Researcher: The target is TsaE, a tRNA threonylcarbamoyladenosine biosynthesis protein from Bacteroidota, and the starting design is a 63-residue minibinder.

Target: MIRIEYTDINKLAEVANKIIERASHMRIWAFYGEMGVGKTTLIAELARQLGATTIVSSPTFAIVNEYQLLNDEKIYHFDFYRLANLNEVFDIGLDEYLASGHYCFMEWPEVAEPILQQYSFLKLLLEQNEKGNRYITINV

Starting design: MLKEILKELKKIYEILKKRGNKKLLEDFFYFVASIYIFFVRNKLSSKEDFAEFFNFIKEIRKR

Predicted complex (target, then binder):
Amino acid sequence: MIRIEYTDINKLAEVANKIIERASHMRIWAFYGEMGVGKTTLIAELARQLGATTIVSSPTFAIVNEYQLLNDEKIYHFDFYRLANLNEVFDIGLDEYLASGHYCFMEWPEVAEPILQQYSFLKLLLEQNEKGNRYITINV
Amino acid sequence: MLKEILKELKKIYEILKKRGNKKLLEDFFYFVASIYIFFVRNKLSSKEDFAEFFNFIKEIRKR
């Protein structure tokens, strides 16, 4: 269990670097936390540091975006917050993504946890205290 | 609460299966799935109950 604290958005790159140094061997990352705590912003910086060059939205499934990395590696970015229909989870073939060996970054993973629990994944919990300080707790 | 809801939904599903109406079963799936999403998002049950409910949804979907 690793806990990283930061008070300033300018420290985000430093925070992302620490996460990658400790956990880049993990391919499935689940991001927990309330809306507005900075999950999407952190994911964007993580993707940048992993070498993401382009973002391609799925034309069929709005809940998944794809970042292209080097050597045919990819990051699949899922955001289940606006999931109105559970069929989307089944229709995209989430098991196929999770088994691919590419990075899978999931925001709001709670609705898909029964599938996710079948895999080894990194749990990242983002929190903010009353002073505005932000914390990232990393569990396997 | 969610376990009791699931129990009743399973009874309803068995009735609907006997009627063999594909559209009705599809509508029932969407109804059941909406209940699951509501409970998960509002943290109204345990992870064990969610997993059990999710498995039922998978069963319905195979039809």

How does the binder sit?

Modeller: The predictions cannot place it on the target with any confidence. All the structures and binding effects here come from computation rather than measurement.

Researcher: Do the binder mutations I37V and R61K improve predicted binding?

Modeller: Yes, and this mutant becomes the parent sequence. A defined pose appears, with Val37 on the binder's second helix resting against target residues Leu83, Ala84, Asn85 and Leu86. On the third helix, Lys61 hydrogen-bonds to the target's Asn87, lies against Phe90 and forms a salt bridge with Asp91. Either mutation, or both, could be responsible.

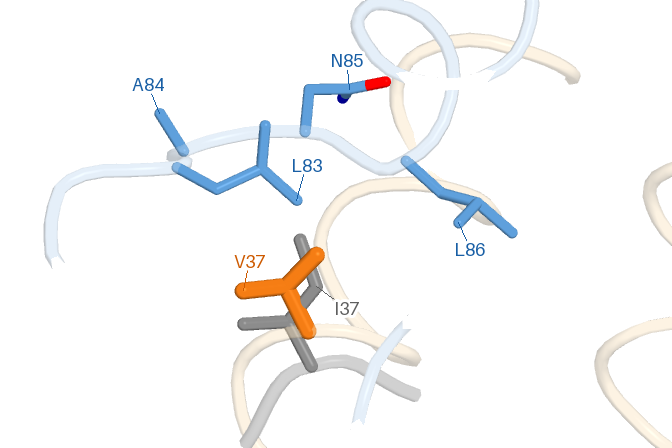
I37V beside target residues Leu83 to Leu86, with the old side chain in gray, the new one in orange and the target in blue. Only one of the repeated predictions is pictured each time, with dashes for its possible hydrogen bonds; some don't hold up in repeat predictions, and the text doesn't count them.

Researcher: Does F29S make this a better binder in the predictions?

Modeller: No, it's about the same, so the parent sequence stays. On the second helix, Phe29 leans on the target's Asn87, whereas serine hydrogen-bonds to it. The binder's Lys61 makes the opposite trade, from a hydrogen bond with Asn87 to simple contact, so the changes may cancel.

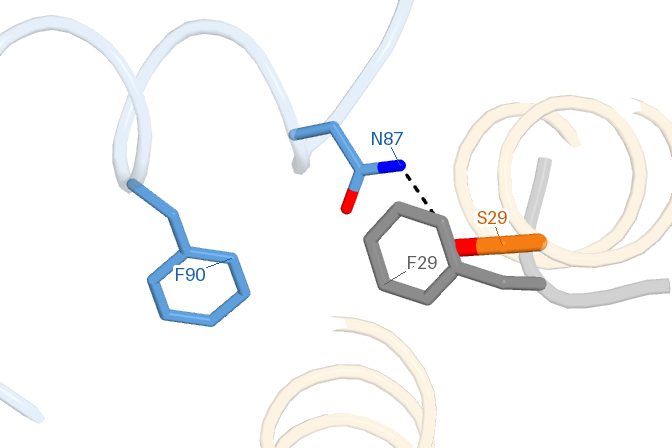
F29S with target residues Asn87 and Phe90.

Researcher: Suppose someone swapped in A33E. Would that be a predicted upgrade?

Modeller: No, a downgrade. Ala33, on the second helix, only grazes the target's Asn85, Leu86 and Asn87, and with glutamate the binder has no reliable placement. A long, charged side chain may be hard to accommodate there.

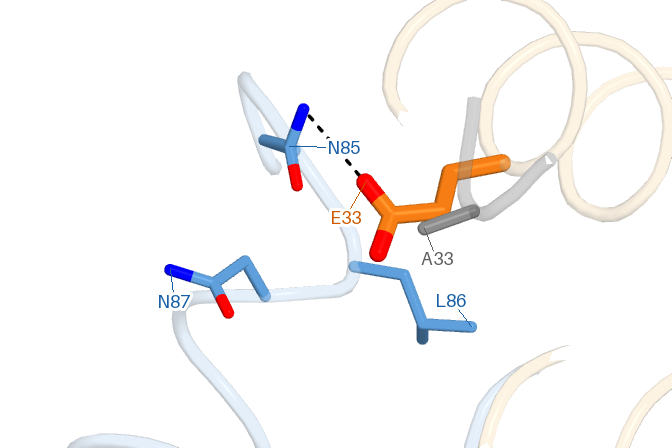
A33E with target residues Asn85, Leu86 and Asn87.

Researcher: Does A33S improve computed binding?

Modeller: Yes, greatly, and it is carried forward. Where alanine only brushes the target, Ser33 sits against Asn85 and hydrogen-bonds to the Leu86 backbone. The binder's Phe29 also reaches the target's Phe90, and Val37 reaches Val111, though Tyr30 loses a backbone hydrogen bond to the target's Asn85. A hydroxyl probably suits this spot because it satisfies a backbone group while adding little bulk.

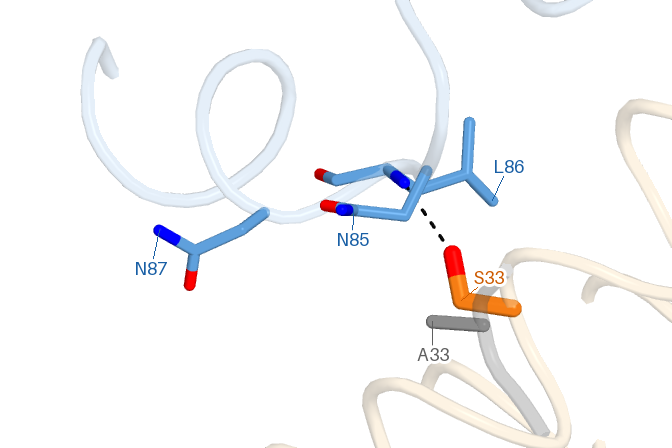
A33S with target residues Asn85, Leu86 and Asn87.

Researcher: Is Y30I expected to make a better binder?

Modeller: Yes, and it joins the parent sequence. Ile30, on the second helix, keeps tyrosine's contact with the target's Asn85 and Asn87 but cannot hydrogen-bond to Asn87. The binder's Lys61 loses its bond to that residue too, while Arg41 gains contact with the target's Tyr81. These contacts don't readily explain the improvement.

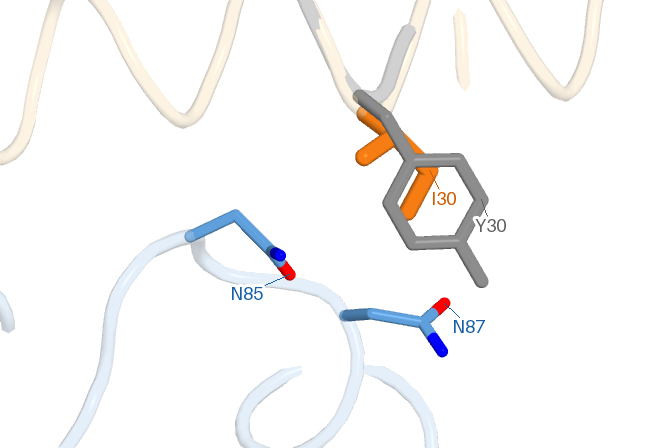
Y30I with target residues Asn85 and Asn87.

Researcher: Suppose we combine A51Q, F53A, I57A and K58R on the third helix. Is that a modelled upgrade?

Modeller: Yes, an upgrade, and all four are kept. Gln51 rests on the target's Pro114, which alanine only skims. Position 53 has no lasting contact either way, Ala57 largely gives up isoleucine's hold on the target's Leu86 and Phe90, and Arg58 lies against Phe90 as lysine does. Elsewhere, the binder's Phe29 reaches Leu86, Ser34 hydrogen-bonds to the target's Ala84 backbone, and Lys61 regains its bond to Asn87. The helices may settle more snugly, but no single mutation can take the credit.

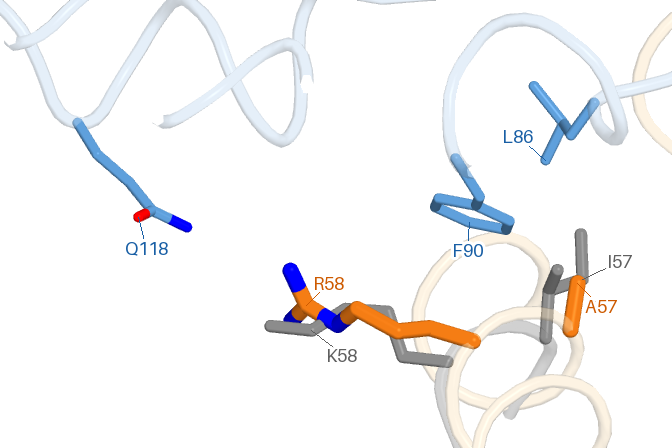
I57A and K58R with target residues Leu86, Phe90 and Gln118.

Researcher: Do S33D, S34P, R41N and K61E together improve predicted binding?

Modeller: No, they make it far worse, and no dependable pose remains. In the parent sequence, Ser33 and Ser34 bond to the target backbone at Leu86 and Ala84, and Arg41 does so at Phe80, Tyr81 and Leu83. Proline can distort a helix, asparagine has much less reach than arginine, and Glu61 would put a negative charge near the target's Asp91. Any of these, or the charge on Asp33, could contribute.

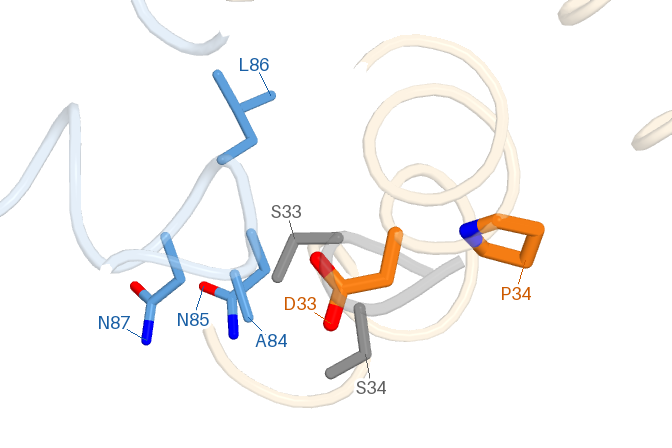
S33D and S34P with target residues Ala84 to Asn87.

Researcher: Do S34G, V37I, V40A and Q51M make a better binder in the model?

Modeller: No, a much worse one. Gly34 loses serine's hydrogen bond to the target's Ala84, and Ile37 gains Leu83 but lets go of Leu86. Ala40, on the second helix, keeps the target's Val111 but loses Glu110, while Met51 still touches Pro114. The binder also loses Ile30's contact with Asn87. New contacts from its Lys43, Phe54 and Ala57 apparently don't make up for the disturbed second helix, though the blame can't be divided.

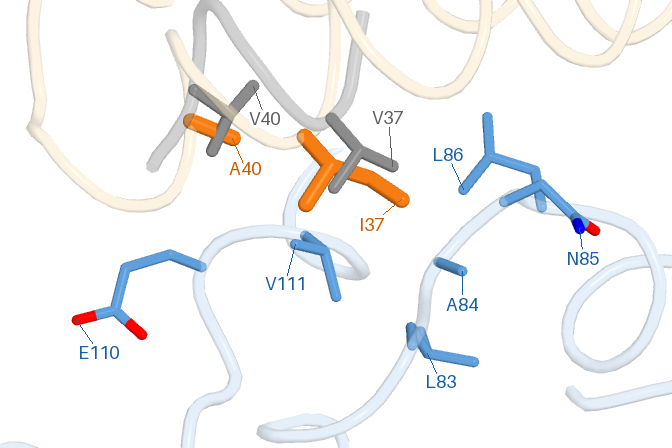
V37I and V40A with target residues Leu83 to Leu86, Glu110 and Val111.

Researcher: Suppose someone swapped in V37A. Would that be an upgrade in predicted binding?

Modeller: No, a downgrade. Valine nestles among the target's Ala84, Asn85, Leu86 and Val111, whereas alanine loses Leu86 and hardly reaches the others. The binder's Ile30 also loses contact with Asn85, and Ser34 its bond to Ala84. Underfilling this spot seems to loosen neighbouring contacts.

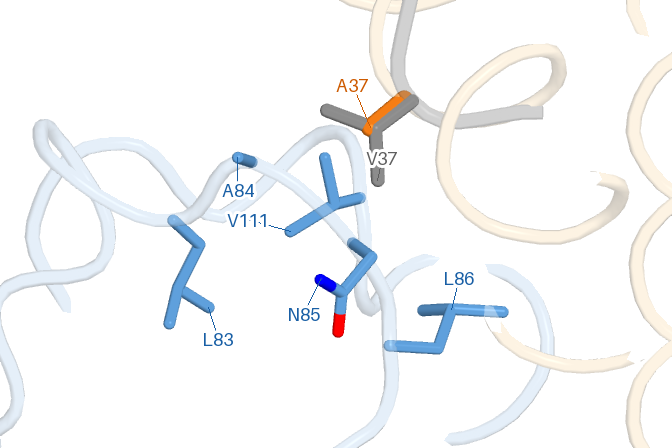
V37A with target residues Leu83 to Leu86 and Val111.

Researcher: Do R41D and F54H improve modelled binding?

Modeller: No, they make it far worse, and the binder can no longer be placed reliably. Arg41 donates hydrogen bonds to the target backbone, which a short, acidic aspartate side chain cannot do. Phe54, on the third helix, covers a hydrophobic patch formed by the target's Leu86, Phe90, Pro114 and Ile115, probably a poor home for the more polar histidine. Either change could be the main cause.

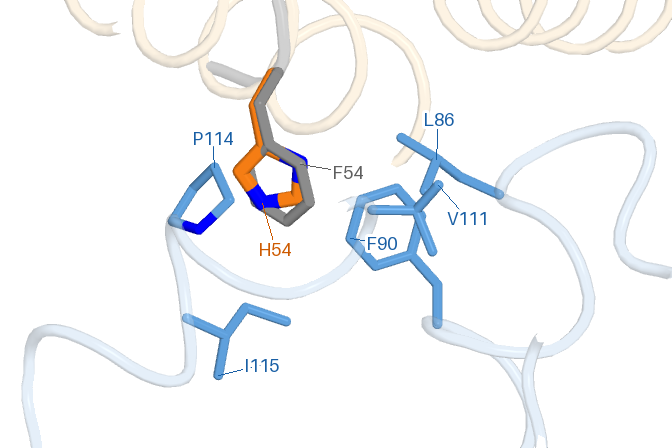
F54H, with the mutant laid onto the parent sequence's pose, beside target residues Leu86, Phe90, Val111, Pro114 and Ile115.

Researcher: Are E26N and R41K expected to make a better binder?

Modeller: No, it's much the same, so neither is kept. Position 26 has no persistent target contact with either residue. Lys41 keeps arginine's bonds to the target backbone at Tyr81 and Leu83 and drops the one at Phe80. Another long, positive hydrogen-bond donor seems able to do most of the job.

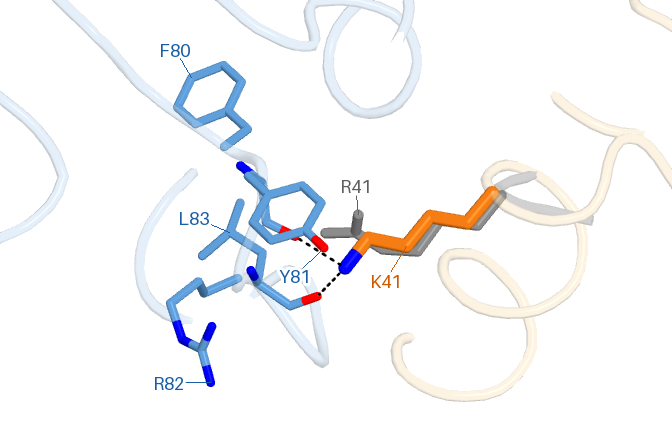
R41K with target residues Phe80 to Leu83.

Researcher: Suppose we swap in L24E, F38Y, F56L and R63Q. Is that a computed upgrade?

Modeller: Yes, an upgrade, and this becomes the parent sequence. Positions 24 and 38 are on the second helix, 56 on the third and 63 at the tail, and none holds a contact with the target before or after. The binder's Gln51 even loosens its contact with the target's Pro114. The contacts don't explain the gain, which might come from the binder's own fold or surface charge.

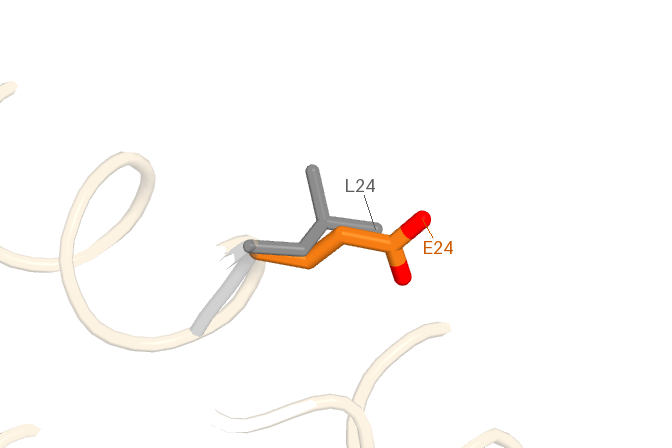
L24E, with no target residue close enough to be drawn.

Researcher: Do F29Y, S34D, Y36F and R41K improve predicted binding?

Modeller: No, they make it far worse. Tyr29 adds hydrogen bonds to the target's Asn87 but loses Leu86. Asp34 gives up serine's bond to the Ala84 backbone. Phe36, on the second helix, still touches the target's Leu86 and Val111 but lacks the hydroxyl that bonds to Val111's backbone. Lys41 again misses Phe80. The binder's Gln51 regains Pro114, but Ser33 and Val37 come away from Leu86, and Ile30 from Asn87. Since R41K is tolerated alongside E26N, the other mutations are likelier causes.

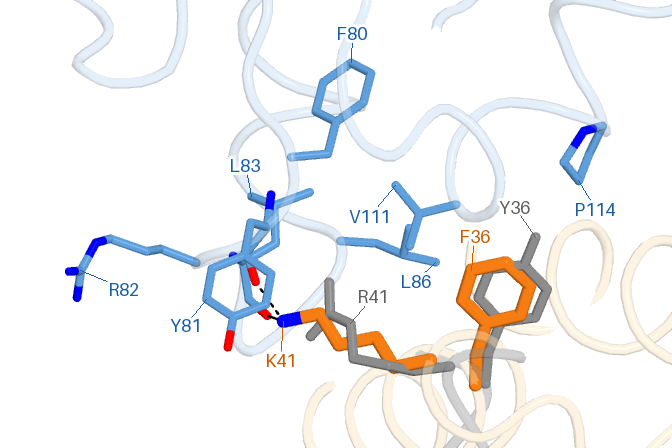
R41K and Y36F with target residues Phe80 to Leu83, Leu86, Val111 and Pro114.

Researcher: Does V37I alone make a better binder in the predictions?

Modeller: No, a worse one. Isoleucine keeps all of valine's target partners and adds Leu83, so lost contacts aren't the explanation. Its extra carbon may crowd a space that valine already fills. That would also fit the first mutant's gain, although R61K is involved there too.

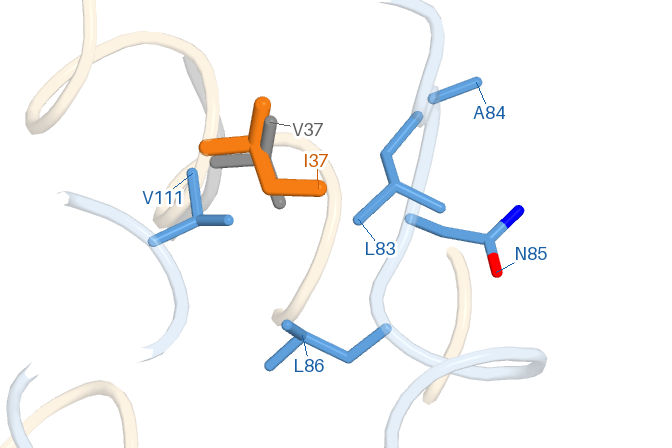
V37I with target residues Leu83 to Leu86 and Val111.

Researcher: Suppose we try L16V, R19K, R41K and Q51N. Would that be a predicted upgrade?

Modeller: No, more of a wash, and the parent sequence stands. Positions 16 and 19, on the first helix, make no lasting target contact either way. Lys41 bonds to the target's Tyr81 and Leu83, loses Phe80 and touches Val111, while the binder's Val37 and Val40 lose Val111. Asn51 hydrogen-bonds to the target's Gln117, which glutamine only grazes. The gains and losses may balance.

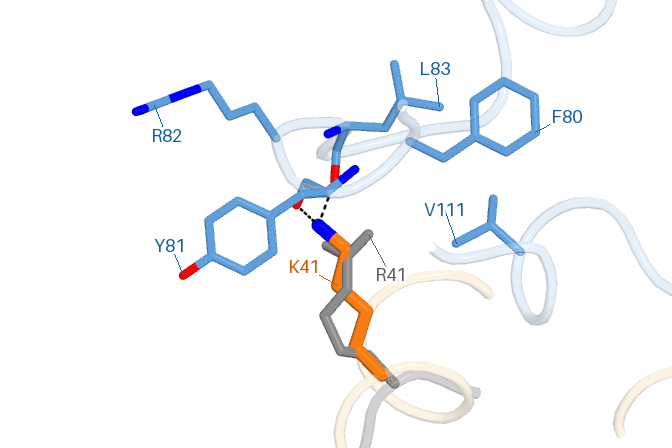
R41K with target residues Phe80 to Leu83 and Val111.

Researcher: Does V37S improve computed binding?

Modeller: No, it makes it far worse. Serine only skims the target's Ala84, Asn85, Leu86 and Val111, where valine sits snugly, and the binder's Ser34 loses its bond to Ala84. Like alanine, serine is probably too small, and its hydroxyl finds no target partner in this partly hydrophobic spot, which may explain the larger drop.

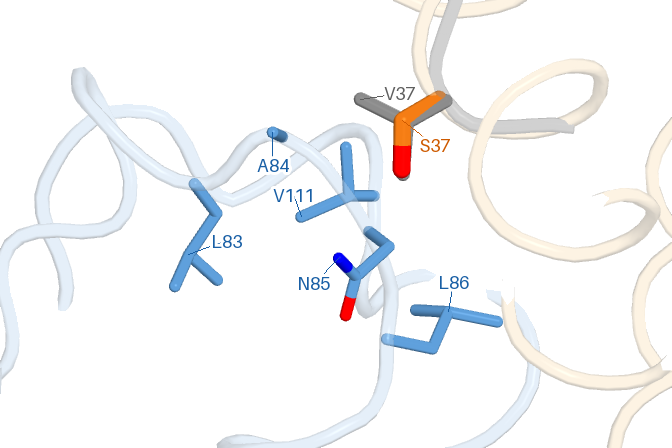
V37S with target residues Leu83 to Leu86 and Val111.

Researcher: Which design comes out best overall?

Modeller: The parent sequence carrying L24E, Y30I, A33S, I37V, F38Y, A51Q, F53A, F56L, I57A, K58R, R61K and R63Q. It is predicted to bind far better than the start, with a confidently modelled interface.

Final design: MLKEILKELKKIYEILKKRGNKKELEDFFIFVSSIYVYFVRNKLSSKEDFQEAFNLAREIKKQ

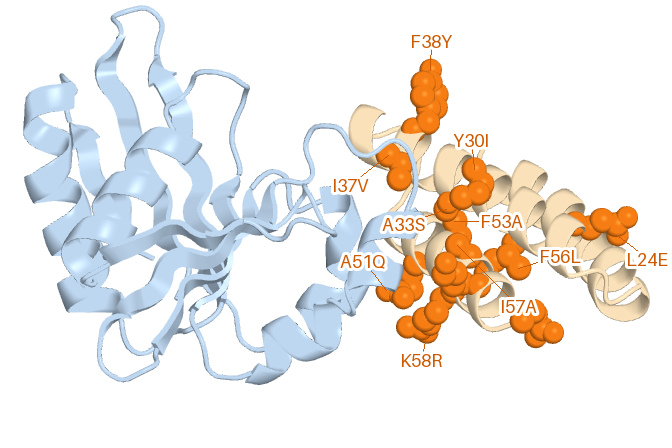
The whole final complex, with the target in pale blue, the binder in pale orange and side chains that differ from the start as orange spheres.

Researcher: What does this target want from a binder?

Modeller: The predictions favor a helix that hydrogen-bonds to the target's backbone between Phe80 and Leu86. That means a small hydroxyl at binder position 33, Ser34 beside it, and a long, positive donor at 41, either arginine or lysine. At 37 they favor valine over anything larger, smaller or more polar that is tried.

Around these, the binder's Phe29, Ile30, Tyr36 and Val40 cover the target's Asn85 to Asn87, Phe90, Glu110 and Val111, with Tyr36 also bonding to the Val111 backbone. On the third helix, Phe54 fills the hydrophobic patch, Arg58 lies against the target's Phe90, and Lys61 pairs with its Asp91.

The predictions disfavor glutamate at 33 and isoleucine, alanine or serine at 37. Acids at 34, 41 or 61, glycine or proline at 34, Phe36, Ala40 and His54 also look best avoided, though they appear only in combined mutants, so their individual costs are uncertain.